# Mutating a minibinder against a Parabacteroides PepSY-like protein

A helical methionine, surrounded in the starting model by three aromatic binder side chains, is the landmark of this site. It belongs to a putative beta-lactamase-inhibitor-like PepSY-like domain-containing protein from Parabacteroides, here the target of a 74-residue minibinder. All complexes were modelled, and the binding outcomes were predicted from them rather than measured.

Target: MRKNTEWILILLFAIIAQNALANGPSTLESQKKFPSACRMFILKHFPETEIAHIELENGFFQSKCYHVILTNGIDIHFRQSNGKWIQIKGKPGTIPEKIFPDHLIKYLEDFYPATRIVIATKEENRYRIKLNDETELAFDCYGNPAKDNF

Starting binder and first lead: LYYQLKNFGNFSDETARSIMDIIENGYSLDEVVKEAEKEGYGDVVDSALDFIKDNPFYTEKEQIMAVFFFIGEQ

Here is the predicted structure of the unmutated complex.
Amino acid sequence: MRKNTEWILILLFAIIAQNALANGPSTLESQKKFPSACRMFILKHFPETEIAHIELENGFFQSKCYHVILTNGIDIHFRQSNGKWIQIKGKPGTIPEKIFPDHLIKYLEDFYPATRIVIATKEENRYRIKLNDETELAFDCYGNPAKDNF
Amino acid sequence: LYYQLKNFGNFSDETARSIMDIIENGYSLDEVVKEAEKEGYGDVVDSALDFIKDNPFYTEKEQIMAVFFFIGEQ
């Protein structure tokens, strides 16, 4: 360690705890309660965005969800109970492929070239995908088509 | 690094710079966790470690950021 690491860390933890309240009314209050797991997901997959809106809603799959709008128009619902995403919507080309299993992306490249994902819904280790040509597909958690559309 | 801490961490400019300095000065996840536990953040650190365990694709720097994010929720 290059310096007096314990003292620096102790001070930093104390500062963080004291600064838990940043202020701000409705949107900022919702942002304060927005889980760290969800913020880390956005940081990882949408690093060049900012959070434009957060709202805690009832309704998705009869559970409470955080509904998040990002500055690039991405719309995400996170399940409140575990912080995992359940739906992502966006304009073609704005949803990163890294979110999905490689097999799912490979399948789209092979059979639906020139399309882009615009809605993805995650259900109990399954993916439901809507493409910009209105095609709807289902995949299992490994990225294999869960049902042949034929 | 600093932009991500500010933008997603709800930290002040000064706090985000300090966290960035900790990460860039080569603190390991284990060192940050040990100090946080000594300072009484054991329960929240356990939550951060569960998140990290469930999300193995985060880098060590991102894992350290997650620890600070979880502590900041307190």

## Design 1: Ile19 to Phe

Binder Ile19, in helix 2, lay against target Leu12 and Ile16. With Phe there, predicted affinity fell sharply. No reliable pose emerged, so crowding by the larger ring is only a plausible explanation.

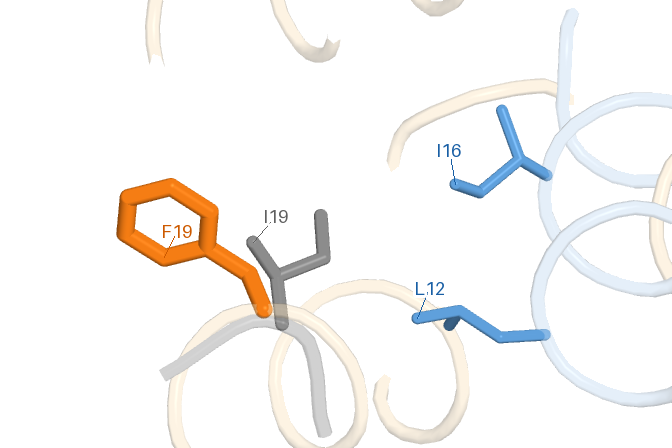
Ile19 (gray) to Phe (orange), overlaid on the earlier pose, with target Leu12 and Ile16 (blue). The close-ups each come from a single predicted structure, whose polar contacts are dashed; only those that persist from model to model count as bonds in the text.

## Design 2: Lys38 to Arg

Binder Lys38 formed a salt bridge from helix 3 to target Glu6. Substituting Arg had a negative predicted effect. It kept the charge but found no stable partner, suggesting that the bridge depended on side-chain geometry.

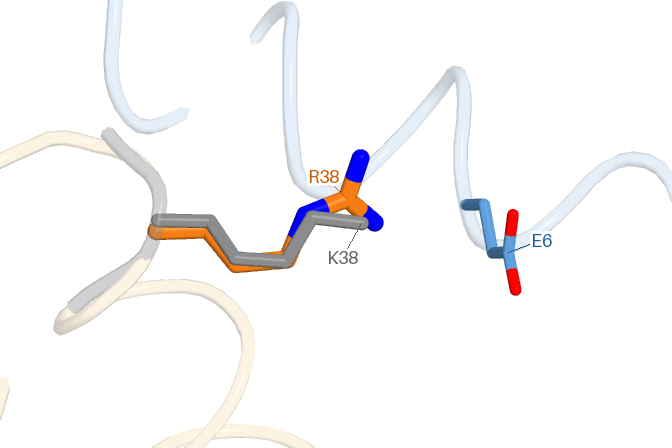
Lys38 to Arg, with target Glu6.

## Design 3: Asn25 to Glu

Binder Asn25, in helix 2, had no consistent target contact. Glu left predicted affinity about level and was not kept. It reached target Thr5, but hydrogen bonds were both gained and lost elsewhere, perhaps cancelling out.

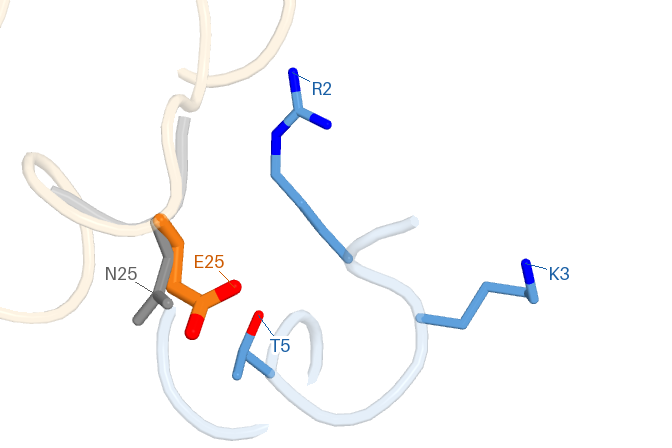
Asn25 to Glu, with target Arg2, Lys3 and Thr5.

## Design 4: Gln4 to Val

In helix 1, binder Gln4 rested on target Leu43. The predicted effect of Val was strongly negative. The complex could not be modelled confidently; possibly the beta-branched residue destabilized the helix.

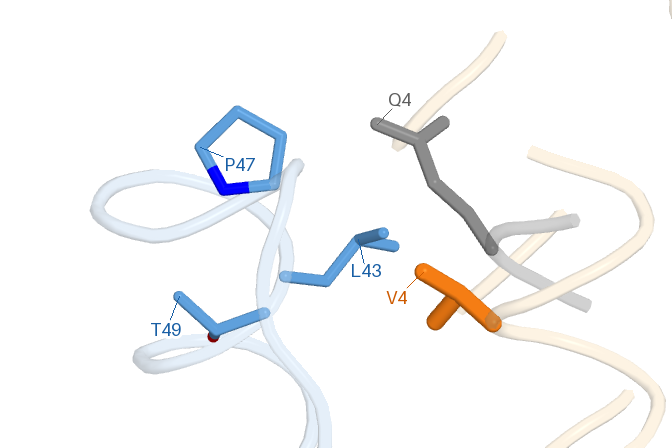
Gln4 to Val, with target Leu43, Pro47 and Thr49.

## Design 5: Tyr27 to Met

Binder loop residue Tyr27 touched target Thr5 and Leu9. The modelled interface improved with Met, making this the current lead. Met kept both partners, and its flexible chain may have fitted them better than a rigid ring.

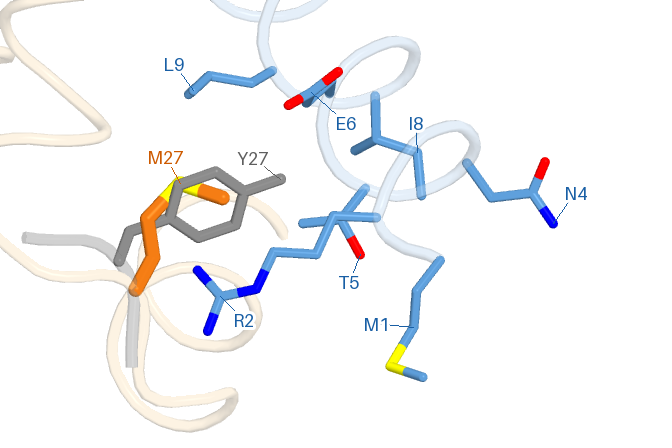
Tyr27 to Met, with target Thr5, Ile8 and Leu9.

## Design 6: Phe8 to Ile

Binder Phe8, in helix 1, sat among target Ile42, Leu43 and Ile51, its backbone hydrogen-bonded to target Arg39. Predicted affinity fell with Ile. It kept that bond and leaned on target Arg39 but missed Ile51, probably for lack of reach.

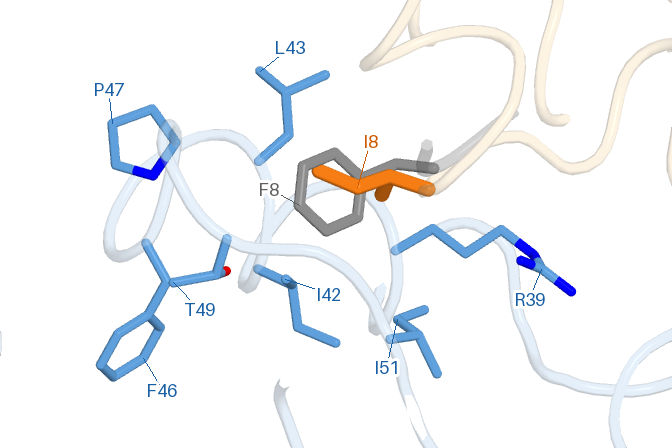
Phe8 to Ile, with target Arg39, Ile42, Leu43 and Ile51.

## Design 7: Phe57 to Asp

Binder loop residue Phe57 lay against target Lys44 and made a backbone hydrogen bond to it. Predicted affinity rose with Asp, which joined Met27 in the current lead. Only the backbone bond remained at this position, but a negative charge plausibly suited the nearby lysine.

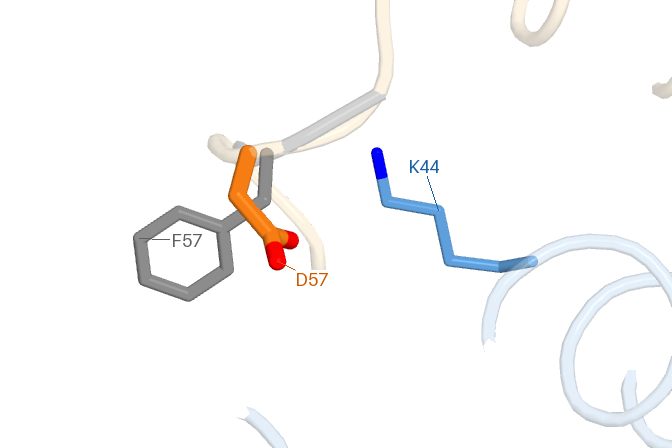
Phe57 to Asp, with target Lys44.

## Design 8: Phe8 to Ile

In the updated lead, binder Phe8 still touched target Arg39, Ile42, Leu43 and Ile51. The predicted effect of Ile was again negative. Target Ile51 was lost again, supporting the idea of insufficient reach in this pose.

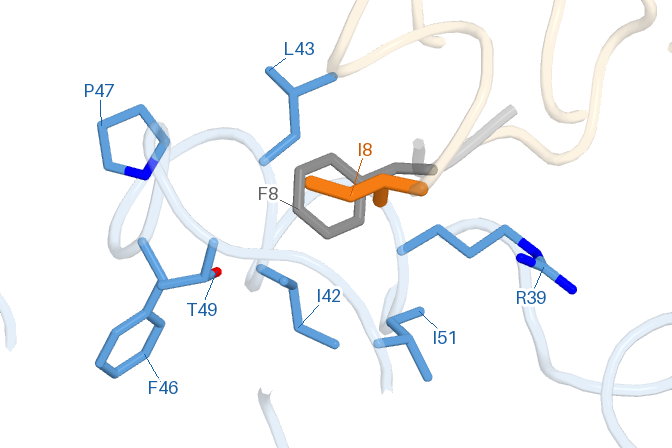
Phe8 to Ile, with target Arg39, Ile42, Leu43 and Ile51.

## Design 9: Tyr3 to Arg, Phe8 to Ile, Asn25 to Arg, Phe70 to Tyr

Before these mutations, binder Tyr3 and Asn25 lacked stable partners, Phe8 occupied its hydrophobic patch, and Phe70 touched target Ser36. The modelled interface improved, and all four entered the current lead.

Binder Arg3 formed a salt bridge with target Glu50, binder Arg25 lay against target Trp7, and binder Tyr70 stayed on target Ser36. The pose shifted: binder Ile8 and Asn7 both reached target Ile51, and binder Ser12 hydrogen-bonded to target Gln18. That shift may explain why Ile8 was now tolerated, though no single mutation can take credit.

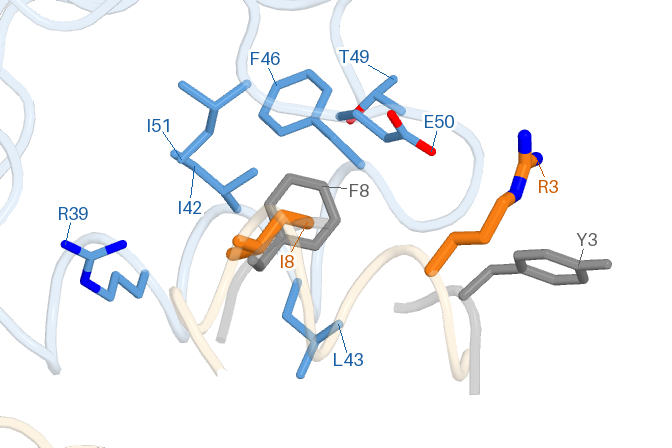
Phe8 to Ile and Tyr3 to Arg, with target Ile42, Glu50 and Ile51.

## Design 10: Arg25 to Leu, Glu31 to Arg, Glu35 to Ala, Phe69 to Tyr

Binder Arg25, Glu31 and Glu35 lined the target's first helix at Asn4, Thr5, Trp7 and Ile8, while binder Phe69 covered target Arg39, Met40 and Leu43. Predicted affinity dropped steeply. Binder Tyr69 kept those contacts and Arg31 paired with target Glu6, but Leu25 left target Trp7. The pose moved and binder Ser12 lost target Gln18, so rearrangement may have outweighed the new salt bridge.

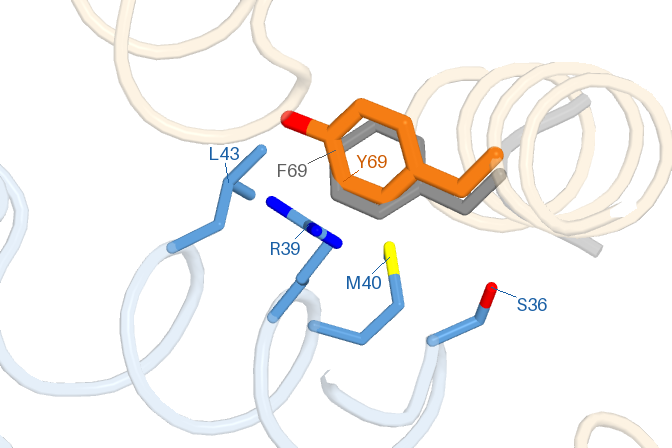
Phe69 to Tyr, with target Ser36, Arg39, Met40 and Leu43.

## Design 11: Met65 to Ile

Binder Met65, in helix 5, spanned target Met40 and Leu43. Ile was predicted to be roughly neutral and was not adopted. It touched only target Met40, suggesting that the second contact was dispensable.

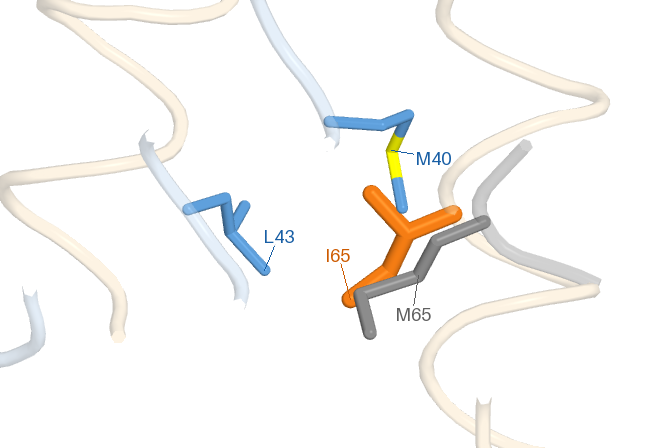
Met65 to Ile, with target Met40 and Leu43.

## Design 12: Gly72 to Asn

Binder Gly72, late in helix 5, only grazed target Ile15 and Asn19. Predicted affinity hardly moved with Asn, so Gly stayed. Asn met target Ile15 and hydrogen-bonded to target Gln18, gains perhaps offset by binder Thr15 losing its bond to target Ala14.

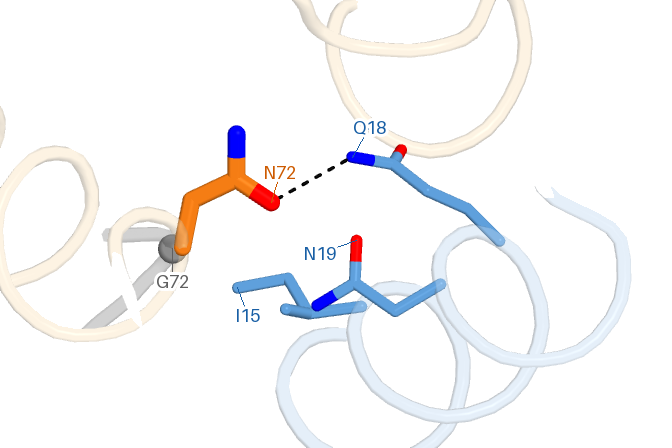
Gly72 to Asn, with target Ile15, Gln18 and Asn19.

## Design 13: Thr15 to Val, Met27 to Tyr, Ala66 to Leu, Tyr70 to Phe

Binder Thr15 hydrogen-bonded to target Ala14 and Gln18, and binder Met27 touched target Asn4, Trp7 and Ile8. Binder Ala66 and Tyr70 met target Met40 and Ser36, respectively. The modelled interface deteriorated badly. Val, lacking a hydroxyl, lost both bonds, while the other three kept their partners. Binder Phe51 lost target Met40, possibly crowded out by the new leucine, but the causes cannot be separated.

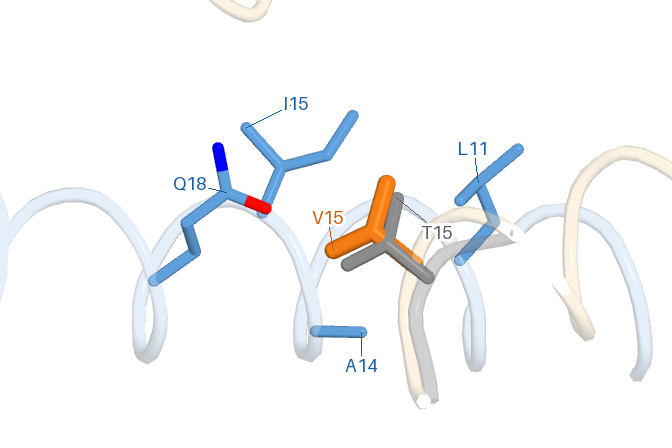
Thr15 to Val, with target Leu11, Ala14, Ile15 and Gln18.

## Design 14: Glu14 to Gln

Binder Glu14, in helix 2, touched target Ala14. Gln made little predicted difference, and the current lead stood. The contact disappeared, so it probably contributed little.

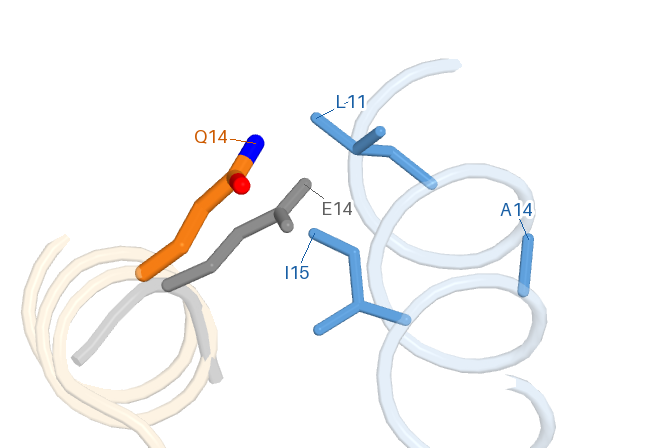
Glu14 to Gln, with target Leu11, Ala14 and Ile15.

## Design 15: Asn7 to Val

Binder Asn7, in helix 1, lay along target Glu50 and Ile51, hydrogen-bonding to the latter's backbone. Val lowered predicted affinity. It retained only target Glu50, and its inability to replace the amide's bond likely mattered.

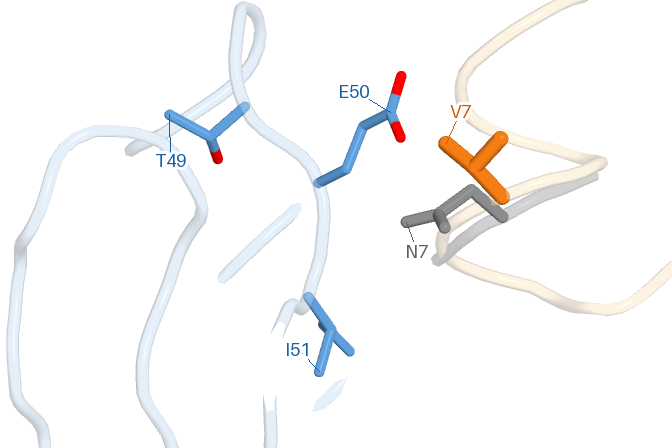
Asn7 to Val, with target Thr49, Glu50 and Ile51.

## Design 16: Ile8 to Phe, Arg25 to Asn, Asp57 to Tyr, Phe69 to Met

Binder Ile8 and Phe69 shared the patch around target Arg39 and Leu43, while binder Arg25 and Asp57 met target Trp7 and Lys44, respectively. The combined predicted effect was strongly negative. Binder Phe8 stayed in the patch and Tyr57 kept the backbone bond, but Asn25 lost its partner and Met69 no longer covered target Arg39 or Leu43. These losses and a shifted pose may all have contributed.

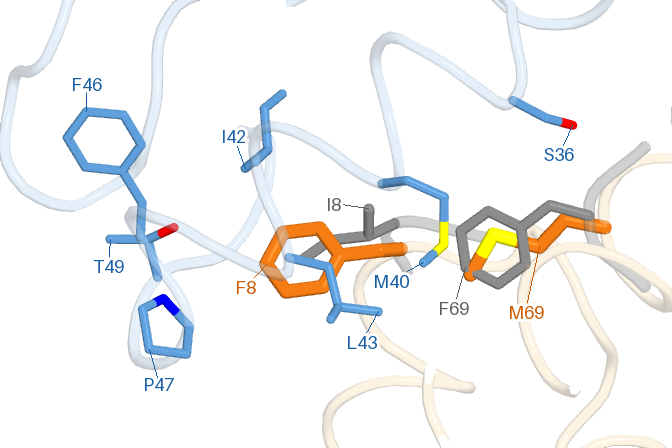
Ile8 to Phe and Phe69 to Met, with target Met40, Ile42 and Leu43.

## Design 17: Asn7 to Phe

Binder Asn7 still bonded to the backbone of target Ile51. With Phe, the modelled interface deteriorated. The ring touched only target Glu50, the pose moved, and binder Ile8 also lost target Ile51. As with Val, the missing hydrogen bond is a likely cause.

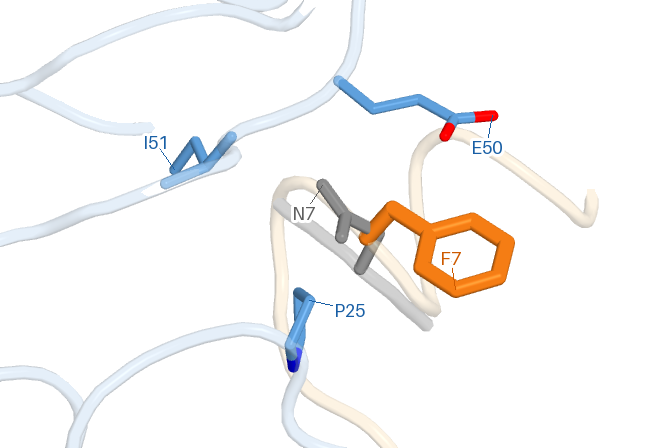
Asn7 to Phe, with target Pro25, Glu50 and Ile51.

## Design 18: Ile8 to Val

Binder Ile8 contacted target Arg39, Ile42, Leu43 and Ile51. Predicted affinity held about steady with Val, which was not retained. It lost target Leu43, perhaps balanced by a new bond from binder Gln4 to the backbone of target Phe46.

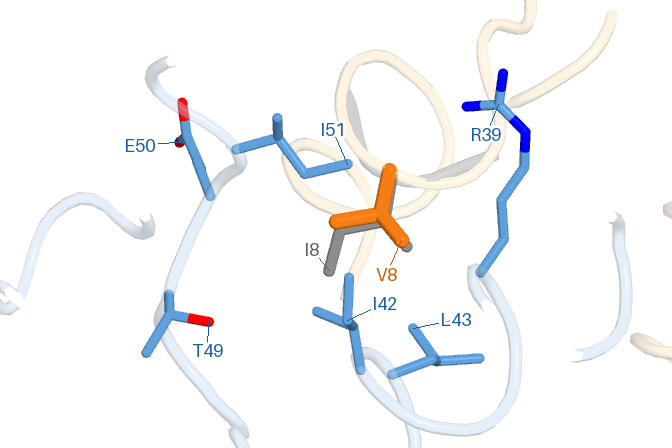
Ile8 to Val, with target Arg39, Ile42, Leu43 and Ile51.

## Design 19: Gly9 to Asp

Binder Gly9, ending helix 1, just brushed target Arg39. The predicted effect of Asp was negative. It formed a salt bridge with that arginine, but the pose shifted, breaking bonds to target Ile51 and Gln18 that were probably worth more.

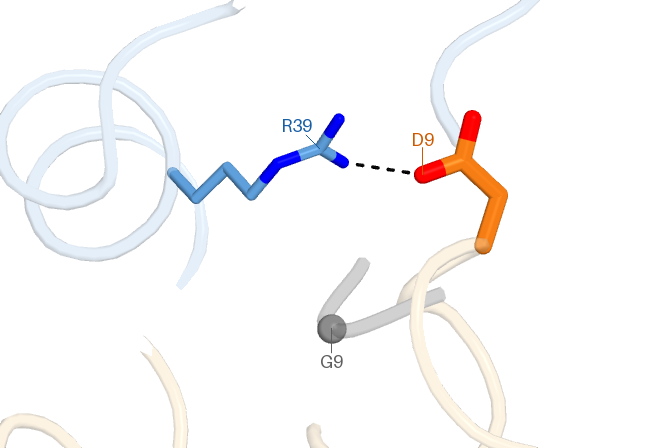
Gly9 to Asp, with target Arg39 and the old binder overlaid on the new pose.

## The final binder

Design 9 was the best overall, with predicted affinity far above the start. It carried Tyr3 to Arg, Phe8 to Ile, Asn25 to Arg, Tyr27 to Met, Phe57 to Asp and Phe70 to Tyr.

Final sequence: LYRQLKNIGNFSDETARSIMDIIERGMSLDEVVKEAEKEGYGDVVDSALDFIKDNPDYTEKEQIMAVFFYIGEQ

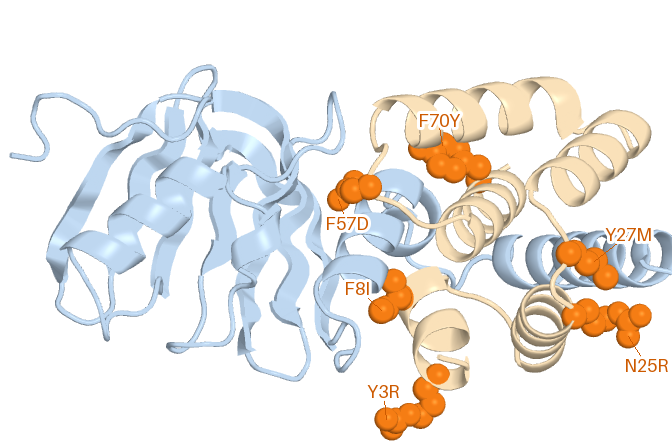
The final complex, with the target pale blue, the binder pale orange and mutated side chains as orange spheres.

## What this target wants

The predictions favored hydrophobic cover of target Met40, Ile42, Leu43 and Ile51, supplied largely by binder position 8 and Phe69. At position 8, Phe beat Ile as a single change, while Ile and Val both served in the shifted pose. Along the target's first helix, they favored flexible Met at binder position 27 and, in the starting pose, Ile over Phe at 19 and Lys over Arg at 38.

Among polar binder residues, the models preferred Asn7 against the backbone of target Ile51, and Asp57 beside target Lys44. Binder Arg3, Thr15 and Arg25 looked useful, although that evidence came from combined mutations.

The predictions argued against Val at binder position 4, hydrophobic residues at 7 and Asp at 9. More generally, they disfavored new salt bridges that came at the expense of the hydrogen bonds to target Ile51 or Gln18.